Nanobody design against a bacterial DUF4248 domain-containing protein

Target, a DUF4248 domain-containing protein: MENSLNQNKVWGWGELALMYFPNISQKSATMQLLKWIRVSDELVGQLEKSGWHPGKKYLTPRQKDYIVGHLGEP

Starting nanobody, numbered sequentially rather than by an antibody scheme: QVQLVETGGGLVQAGGSLRLSCATSGFTLSKYPMGWYRQAPGKERELVASIFPSGVTDYADSVKGRFTISRDNAKNTISLEMNSLKPDDTAVYYCNIATSRGSDEDNWGQGTQVTVSS

Co-folded model of the target and the binder:
């Protein structure tokens, strides 16, 4: 149940999604993670202002931190 | 050791209400997205309600507007208020981390049976 994310690495979008949803396909995991992100207008706003949008393959450390701060530990 | 204990299920008439409770221990409740799942006979376990550390909630379409998830970090408790219950809501209900099946069947509690009669 406890997962420790490397705080300093650049994360793949699909990589992070699979940390949240490890037992389904990467495509399904990314769709589900995007759904969870979209329930929070604040999180969507933070990601957009920082330059991330659907279709980007990588997350900066700041973008990963926004996601984990809002949704909790994968 | 992670423990999850579900209570509050029972037999209720259609249109009725129940409140489920989940006592948690062995992890920091406030750090994880938490959820309620249900499993009807012969079906896969499905996530029906989630609550995130931010306090934001998400619901399956089948229960939206009828179910409300809440969390009390001081009591290490997750709750599910279920209103306007339908026979299709009949299932065993479980709480867990909302990331679904983190591949560890050992972390599930016994669940609590909800039976909705017509």

All structures and binding effects here are computed, not measured.

Problem: Assess whether S100->G damages predicted binding.

Solution: It doesn't; predicted binding is about the same. In CDR3, S100 has no steady target contact, while glycine forms a backbone hydrogen bond with target Y20, to no clear benefit. The starting design remains the running best.

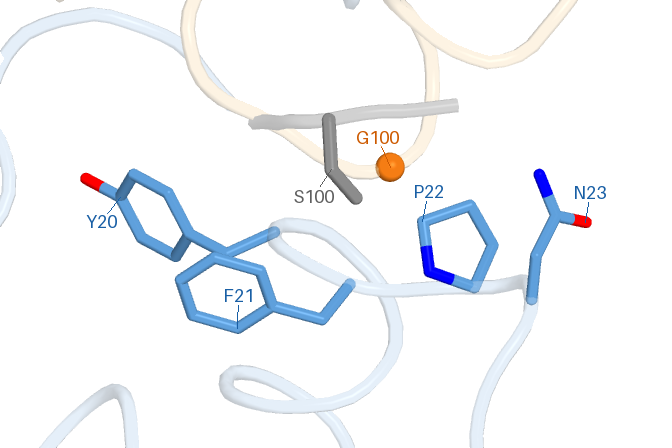
S100->G near target Y20 and P22, with old side chains gray, new ones orange and target residues blue. Only one of the repeated predictions is pictured each time, with dashes for its possible hydrogen bonds; only those that persist from model to model count as bonds in the text.

Problem: What happens to modelled binding with P33->G?

Solution: It is roughly unchanged. CDR1's P33 rests against target W36 and G72, whereas glycine only grazes L71 and G72. The contacts don't explain why this loss is tolerated, and the change is not kept.

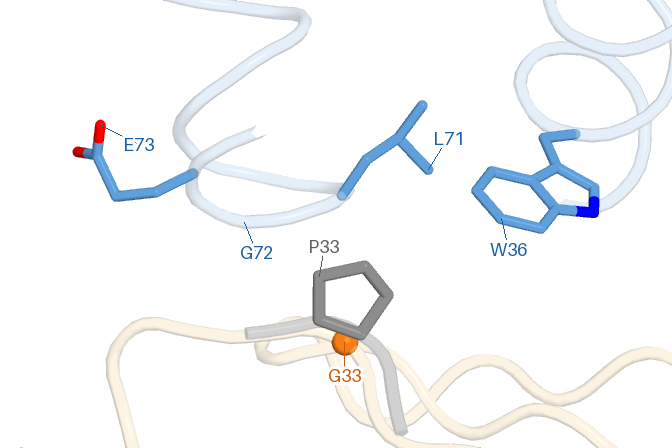
P33->G near target W36, L71 and G72.

Problem: What would you expect from K31->P/P53->D?

Solution: Expect weaker binding, with no reliable pose. CDR1's K31 has a backbone hydrogen bond with target E73, and CDR2's P53 lies against target L71 and G72. Proline lacks a backbone NH and aspartate brings charge beside a leucine, so either could be responsible.

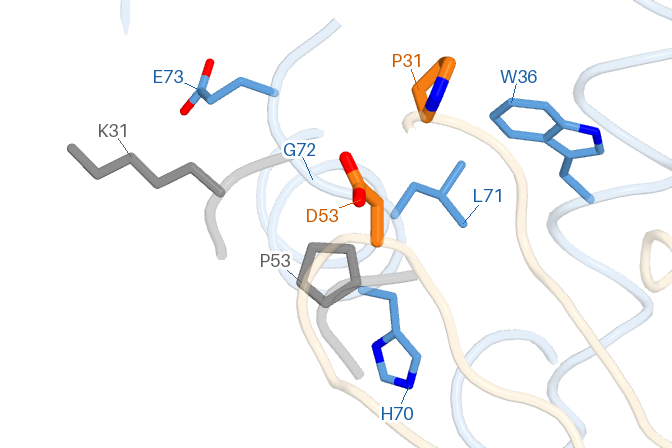
K31->P/P53->D near target L71, G72 and E73.

Problem: Following F52->M/S103->L, how does the candidate compare with the running best?

Solution: It is predicted to bind worse, and its placement is uncertain. CDR2's F52 packs against target W36 and L71, while CDR3's S103 only brushes target N23. Losing the aromatic ring may matter, but neither change is tested alone.

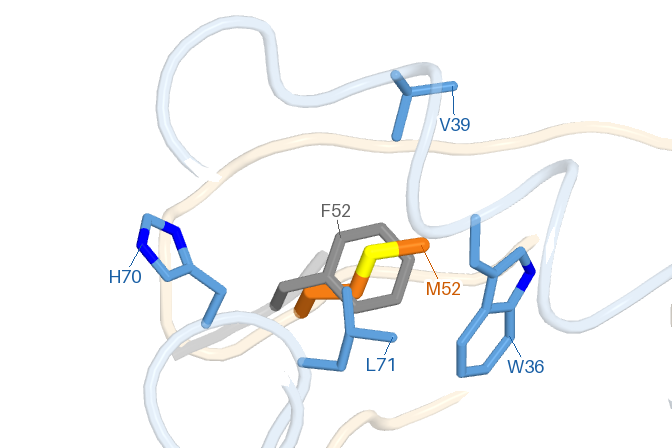
F52->M near target W36, V39 and L71.

Problem: Would S50->G/I97->L be a step backward?

Solution: Yes, predicted binding worsens. CDR2's S50 just reaches target W36, and glycine makes no steady contact. Neither residue at binder position 97 engages the target, so the contacts explain little.

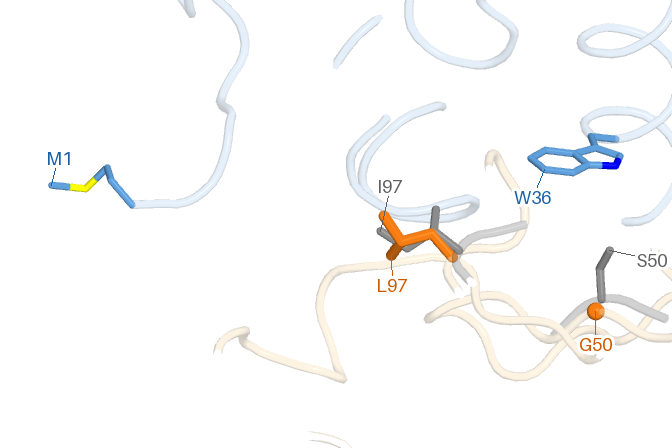
S50->G/I97->L with target M1 and W36.

Problem: Assess whether K31->R/Y32->H damages predicted binding.

Solution: It doesn't; predicted binding holds about steady. Arginine keeps the backbone bond with target E73 and adds a salt bridge to it. Histidine trades tyrosine's packing on E73 for a hydrogen bond to its backbone. These polar contacts bring no clear net gain, and the running best stays.

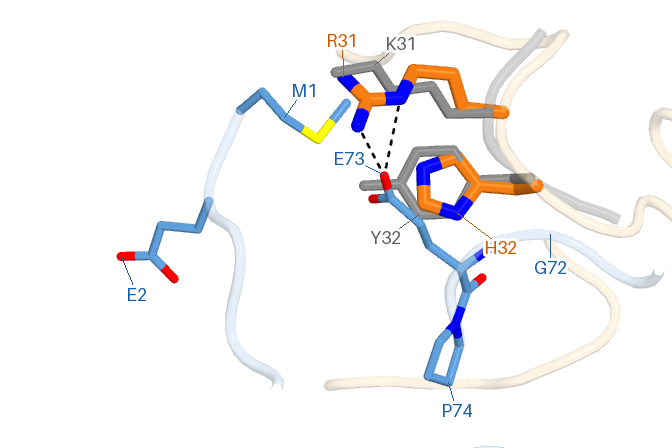
K31->R/Y32->H near target E73 and P74.

Problem: What happens to modelled binding with I97->D/T99->W?

Solution: It gets much weaker, leaving no dependable pose. CDR3's T99 nestles against target Y20, W36 and P74, where tryptophan may be too large. Putting a charge in place of I97, which has no steady target contact, could also unsettle the loop.

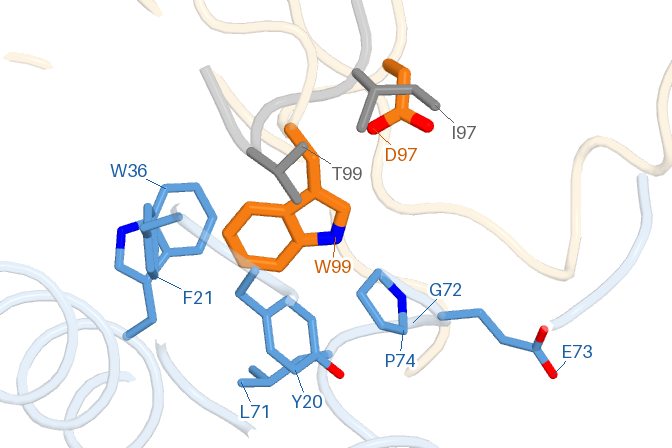
I97->D/T99->W near target Y20, W36 and P74.

Problem: What would you expect from Y32->N?

Solution: Expect weaker binding, with no trustworthy placement. Binder Y32 leans on target E73. Since histidine is tolerated here alongside R31, a flat ring may offer support that asparagine cannot.

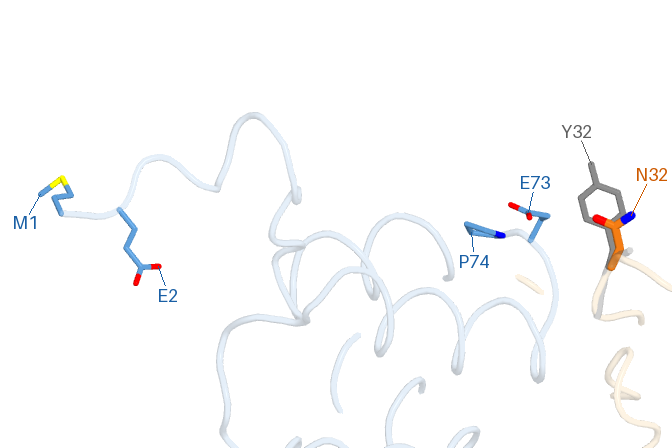
Y32->N near target E73 and P74.

Problem: Following R101->Y/N107->Y, how does the candidate compare with the running best?

Solution: It is predicted to bind far worse, with no convincing pose. In CDR3, R101 only skims target N23 and I24, and N107 has no steady contact. Such sparse contacts don't account for the drop.

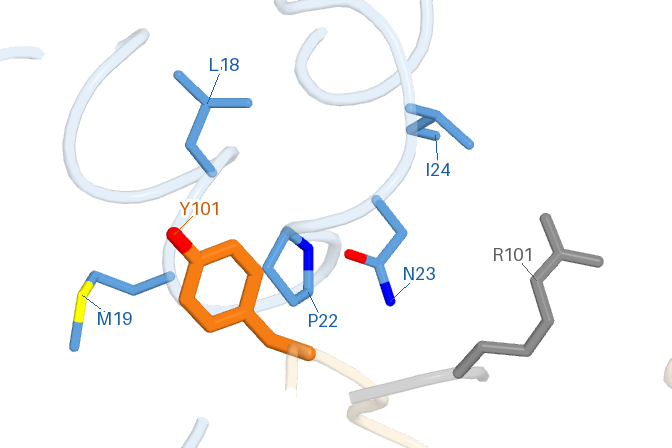
R101->Y, laid onto the earlier design's pose, near target N23 and I24.

Problem: Would F27->V/T99->I be a step backward?

Solution: Yes, predicted binding worsens sharply, and the pose is unresolved. Isoleucine adds bulk and removes a hydroxyl beside target Y20, W36 and P74. Binder F27 has no steady target contact but may support CDR1, so the cause is ambiguous.

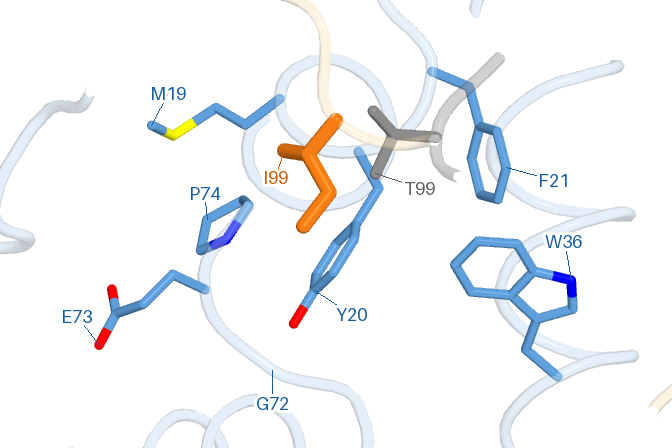
T99->I near target Y20, W36 and P74.

Problem: Assess whether Y32->P/T99->V damages predicted binding.

Solution: It does; predicted binding suffers, and no firm pose emerges. Proline removes the ring that rests on target E73. Valine is about threonine's size but lacks its hydroxyl, hinting that polarity matters near target P74, though the proline could explain the loss.

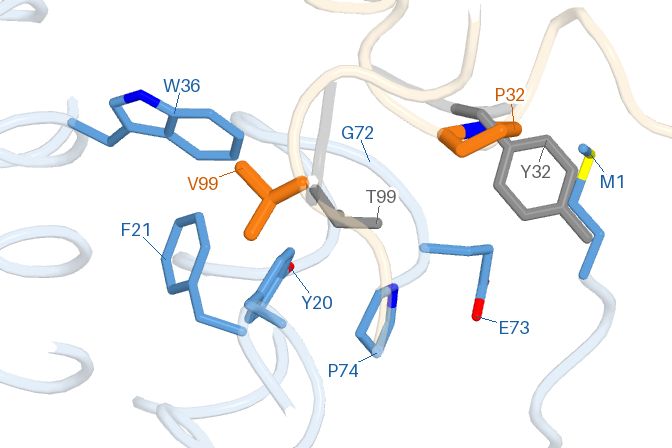
Y32->P/T99->V, laid onto the earlier design's pose, near target Y20, E73 and P74.

Problem: What happens to modelled binding with S54->N/A98->F?

Solution: It gets weaker, and the placement is unreliable. CDR2's S54 packs against target H70 and hydrogen-bonds to its backbone, while CDR3's A98 sits against target W36. Both replacements are larger, so either may crowd a close fit.

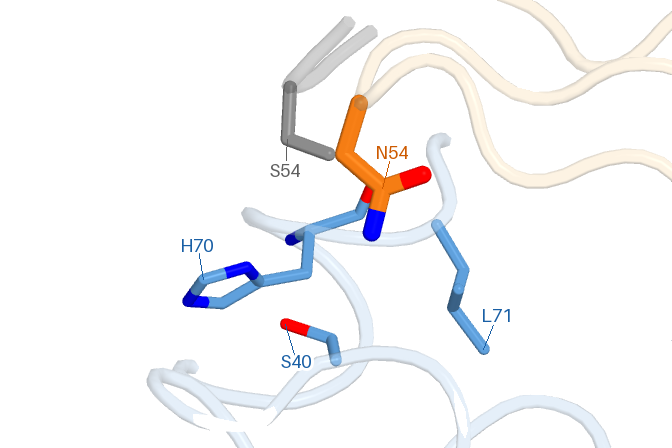
S54->N near target H70 and L71.

Problem: What would you expect from P53->L?

Solution: Expect much stronger binding. Leucine keeps proline's packing on target L71 and G72 and adds backbone hydrogen bonds with H70 and L71. Binder P33 now also reaches target L71, and binder F52 reaches target V39. Freeing the backbone from proline's ring probably lets CDR2 settle closer. This becomes the running best.

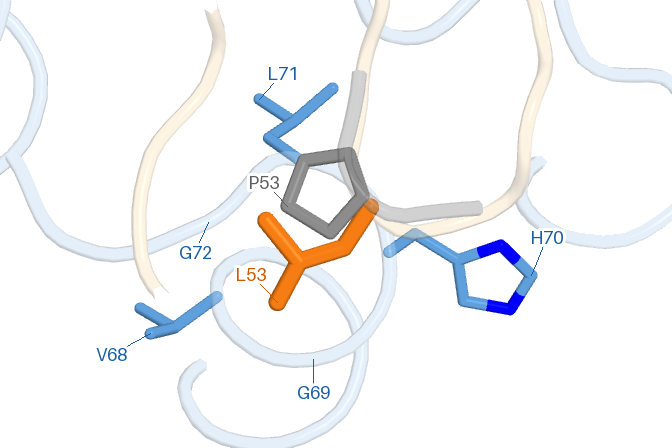
P53->L near target H70, L71 and G72.

Problem: Following L53->E/S100->R, how does the candidate compare with the running best?

Solution: It is predicted to bind far worse. Glutamate keeps the backbone bonds, but both it and binder P33 lose their packing on target L71. S100, which in the running best bonds with target Y20's backbone and touches P22, gives way to an arginine with no steady contact. Either long, charged side chain may fit poorly.

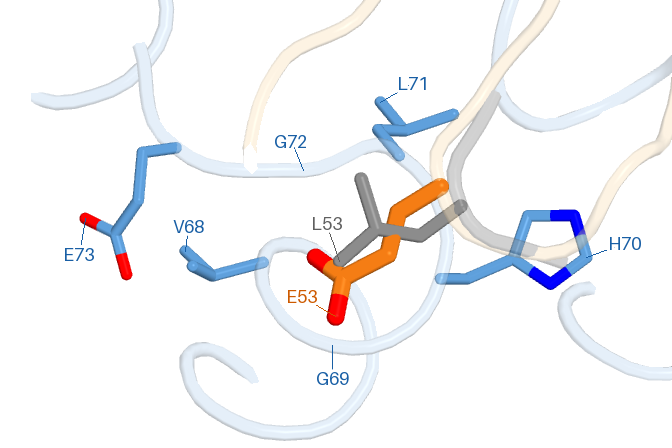
L53->E near target H70, L71 and G72.

Problem: Would L53->T be a step backward?

Solution: Yes, predicted binding worsens. Threonine keeps the backbone bond with target L71 and adds a hydrogen bond to G72's backbone, but loses the H70 bond and the packing on L71 and G72. In this setting, the new bond apparently cannot make up for them.

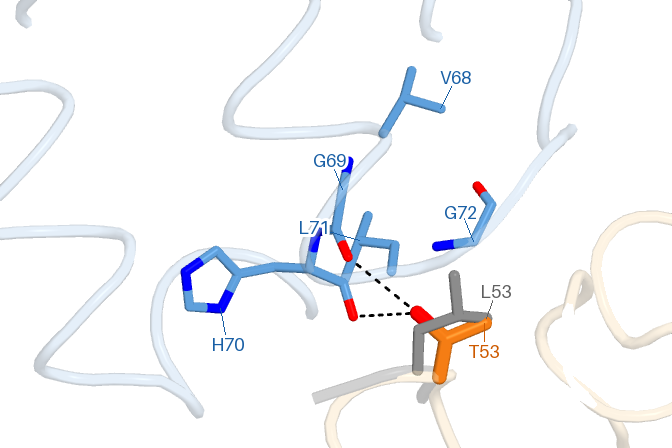
L53->T near target H70, L71 and G72.

Problem: Assess whether P33->M/L53->P damages predicted binding.

Solution: It does, severely, in the model. Restoring proline at 53 removes its backbone bonds with target H70 and L71, while methionine at 33 keeps W36 but loses L71 and G72. Binder D58's salt bridge with target K35 also goes, as does binder A98's packing on W36. Undoing the earlier gain plausibly explains much of this.

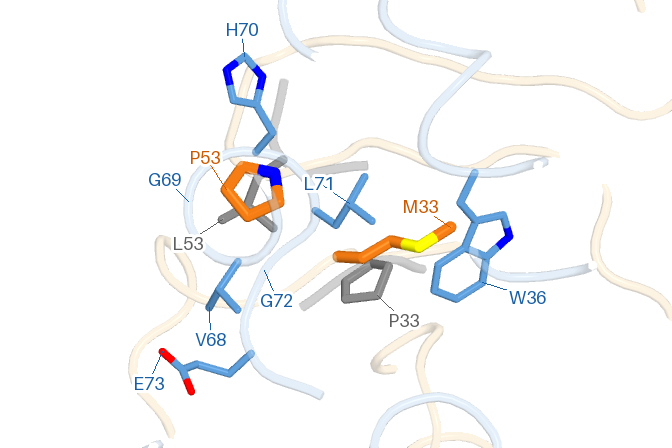
P33->M/L53->P near target W36, H70, L71 and G72.

Problem: What happens to modelled binding with T99->S/S100->G?

Solution: It improves. Serine keeps the packing on target Y20 and P74 and adds a hydrogen bond to E73's backbone. Glycine keeps the Y20 backbone bond but gives up P22. Smaller residues may seat CDR3 better, though neither is tested alone on this running best. Both changes join L53 in the new running best.

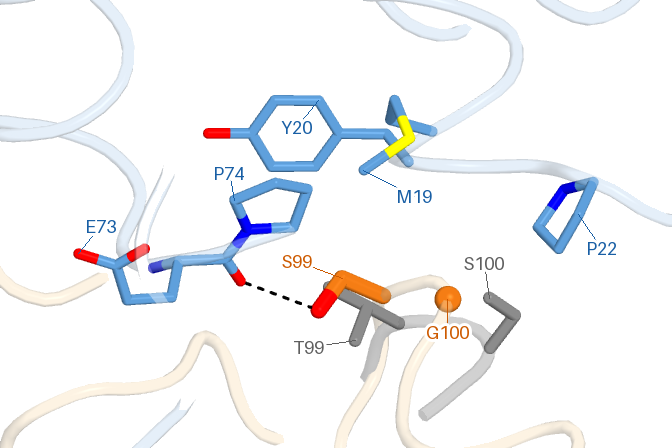
T99->S/S100->G near target Y20, E73 and P74.

Problem: What would you expect from S50->P/L53->T?

Solution: Expect stronger binding. Proline packs against target W36, which serine hardly reaches. Threonine retains the L71 backbone bond and the packing on L71 and G72, and hydrogen-bonds to the backbones of target G69, H70 and G72. Binder G100 gains a backbone bond with target M19. Threonine alone lost ground earlier, so P50 or the altered CDR3 may position it better. Both changes are kept.

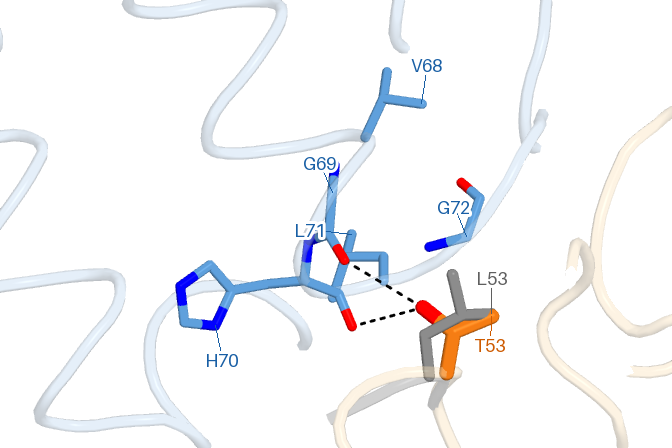
L53->T near target G69, H70, L71 and G72.

This candidate is the overall best, predicted to bind far better than the start, with a confidently modelled interface. It carries S50->P/P53->T/T99->S/S100->G.

Final nanobody: QVQLVETGGGLVQAGGSLRLSCATSGFTLSKYPMGWYRQAPGKERELVAPIFTSGVTDYADSVKGRFTISRDNAKNTISLEMNSLKPDDTAVYYCNIASGRGSDEDNWGQGTQVTVSS

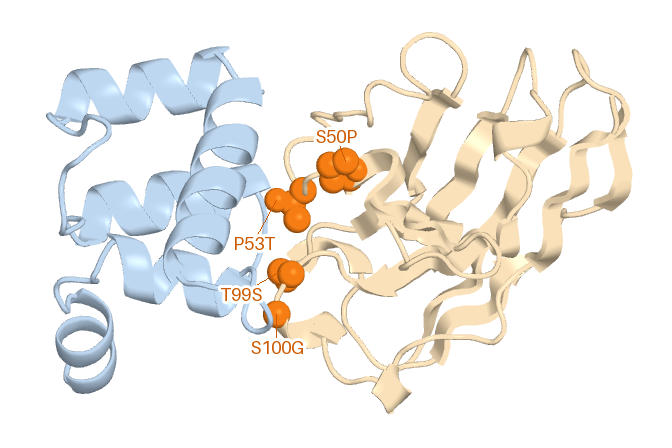
The final complex, target pale blue and binder pale orange, with side chains that differ from the start as orange spheres.

The predictions favor a binder that covers target W36, V39 and L71 with nonpolar side chains, here P33, P50, F52, V56 and A98, while binder D58 pairs with target K35. They also favor hydrogen bonds to the target backbone from G69 to E73, supplied by binder K31, T53, S54 and S99. Position 53 does best with an uncharged residue that both packs and bonds: leucine, or threonine in the final surroundings. Small residues suit 99 and 100, with serine against target Y20 and P74 and glycine bonding to the backbones of M19 and Y20. A ring at 32 appears useful against target E73.

The predictions argue against proline or acidic residues at 53, asparagine or proline at 32, larger or purely nonpolar residues at 99, and added bulk at 54, 98 or 100. Most of these warnings come from paired changes, so they remain tentative.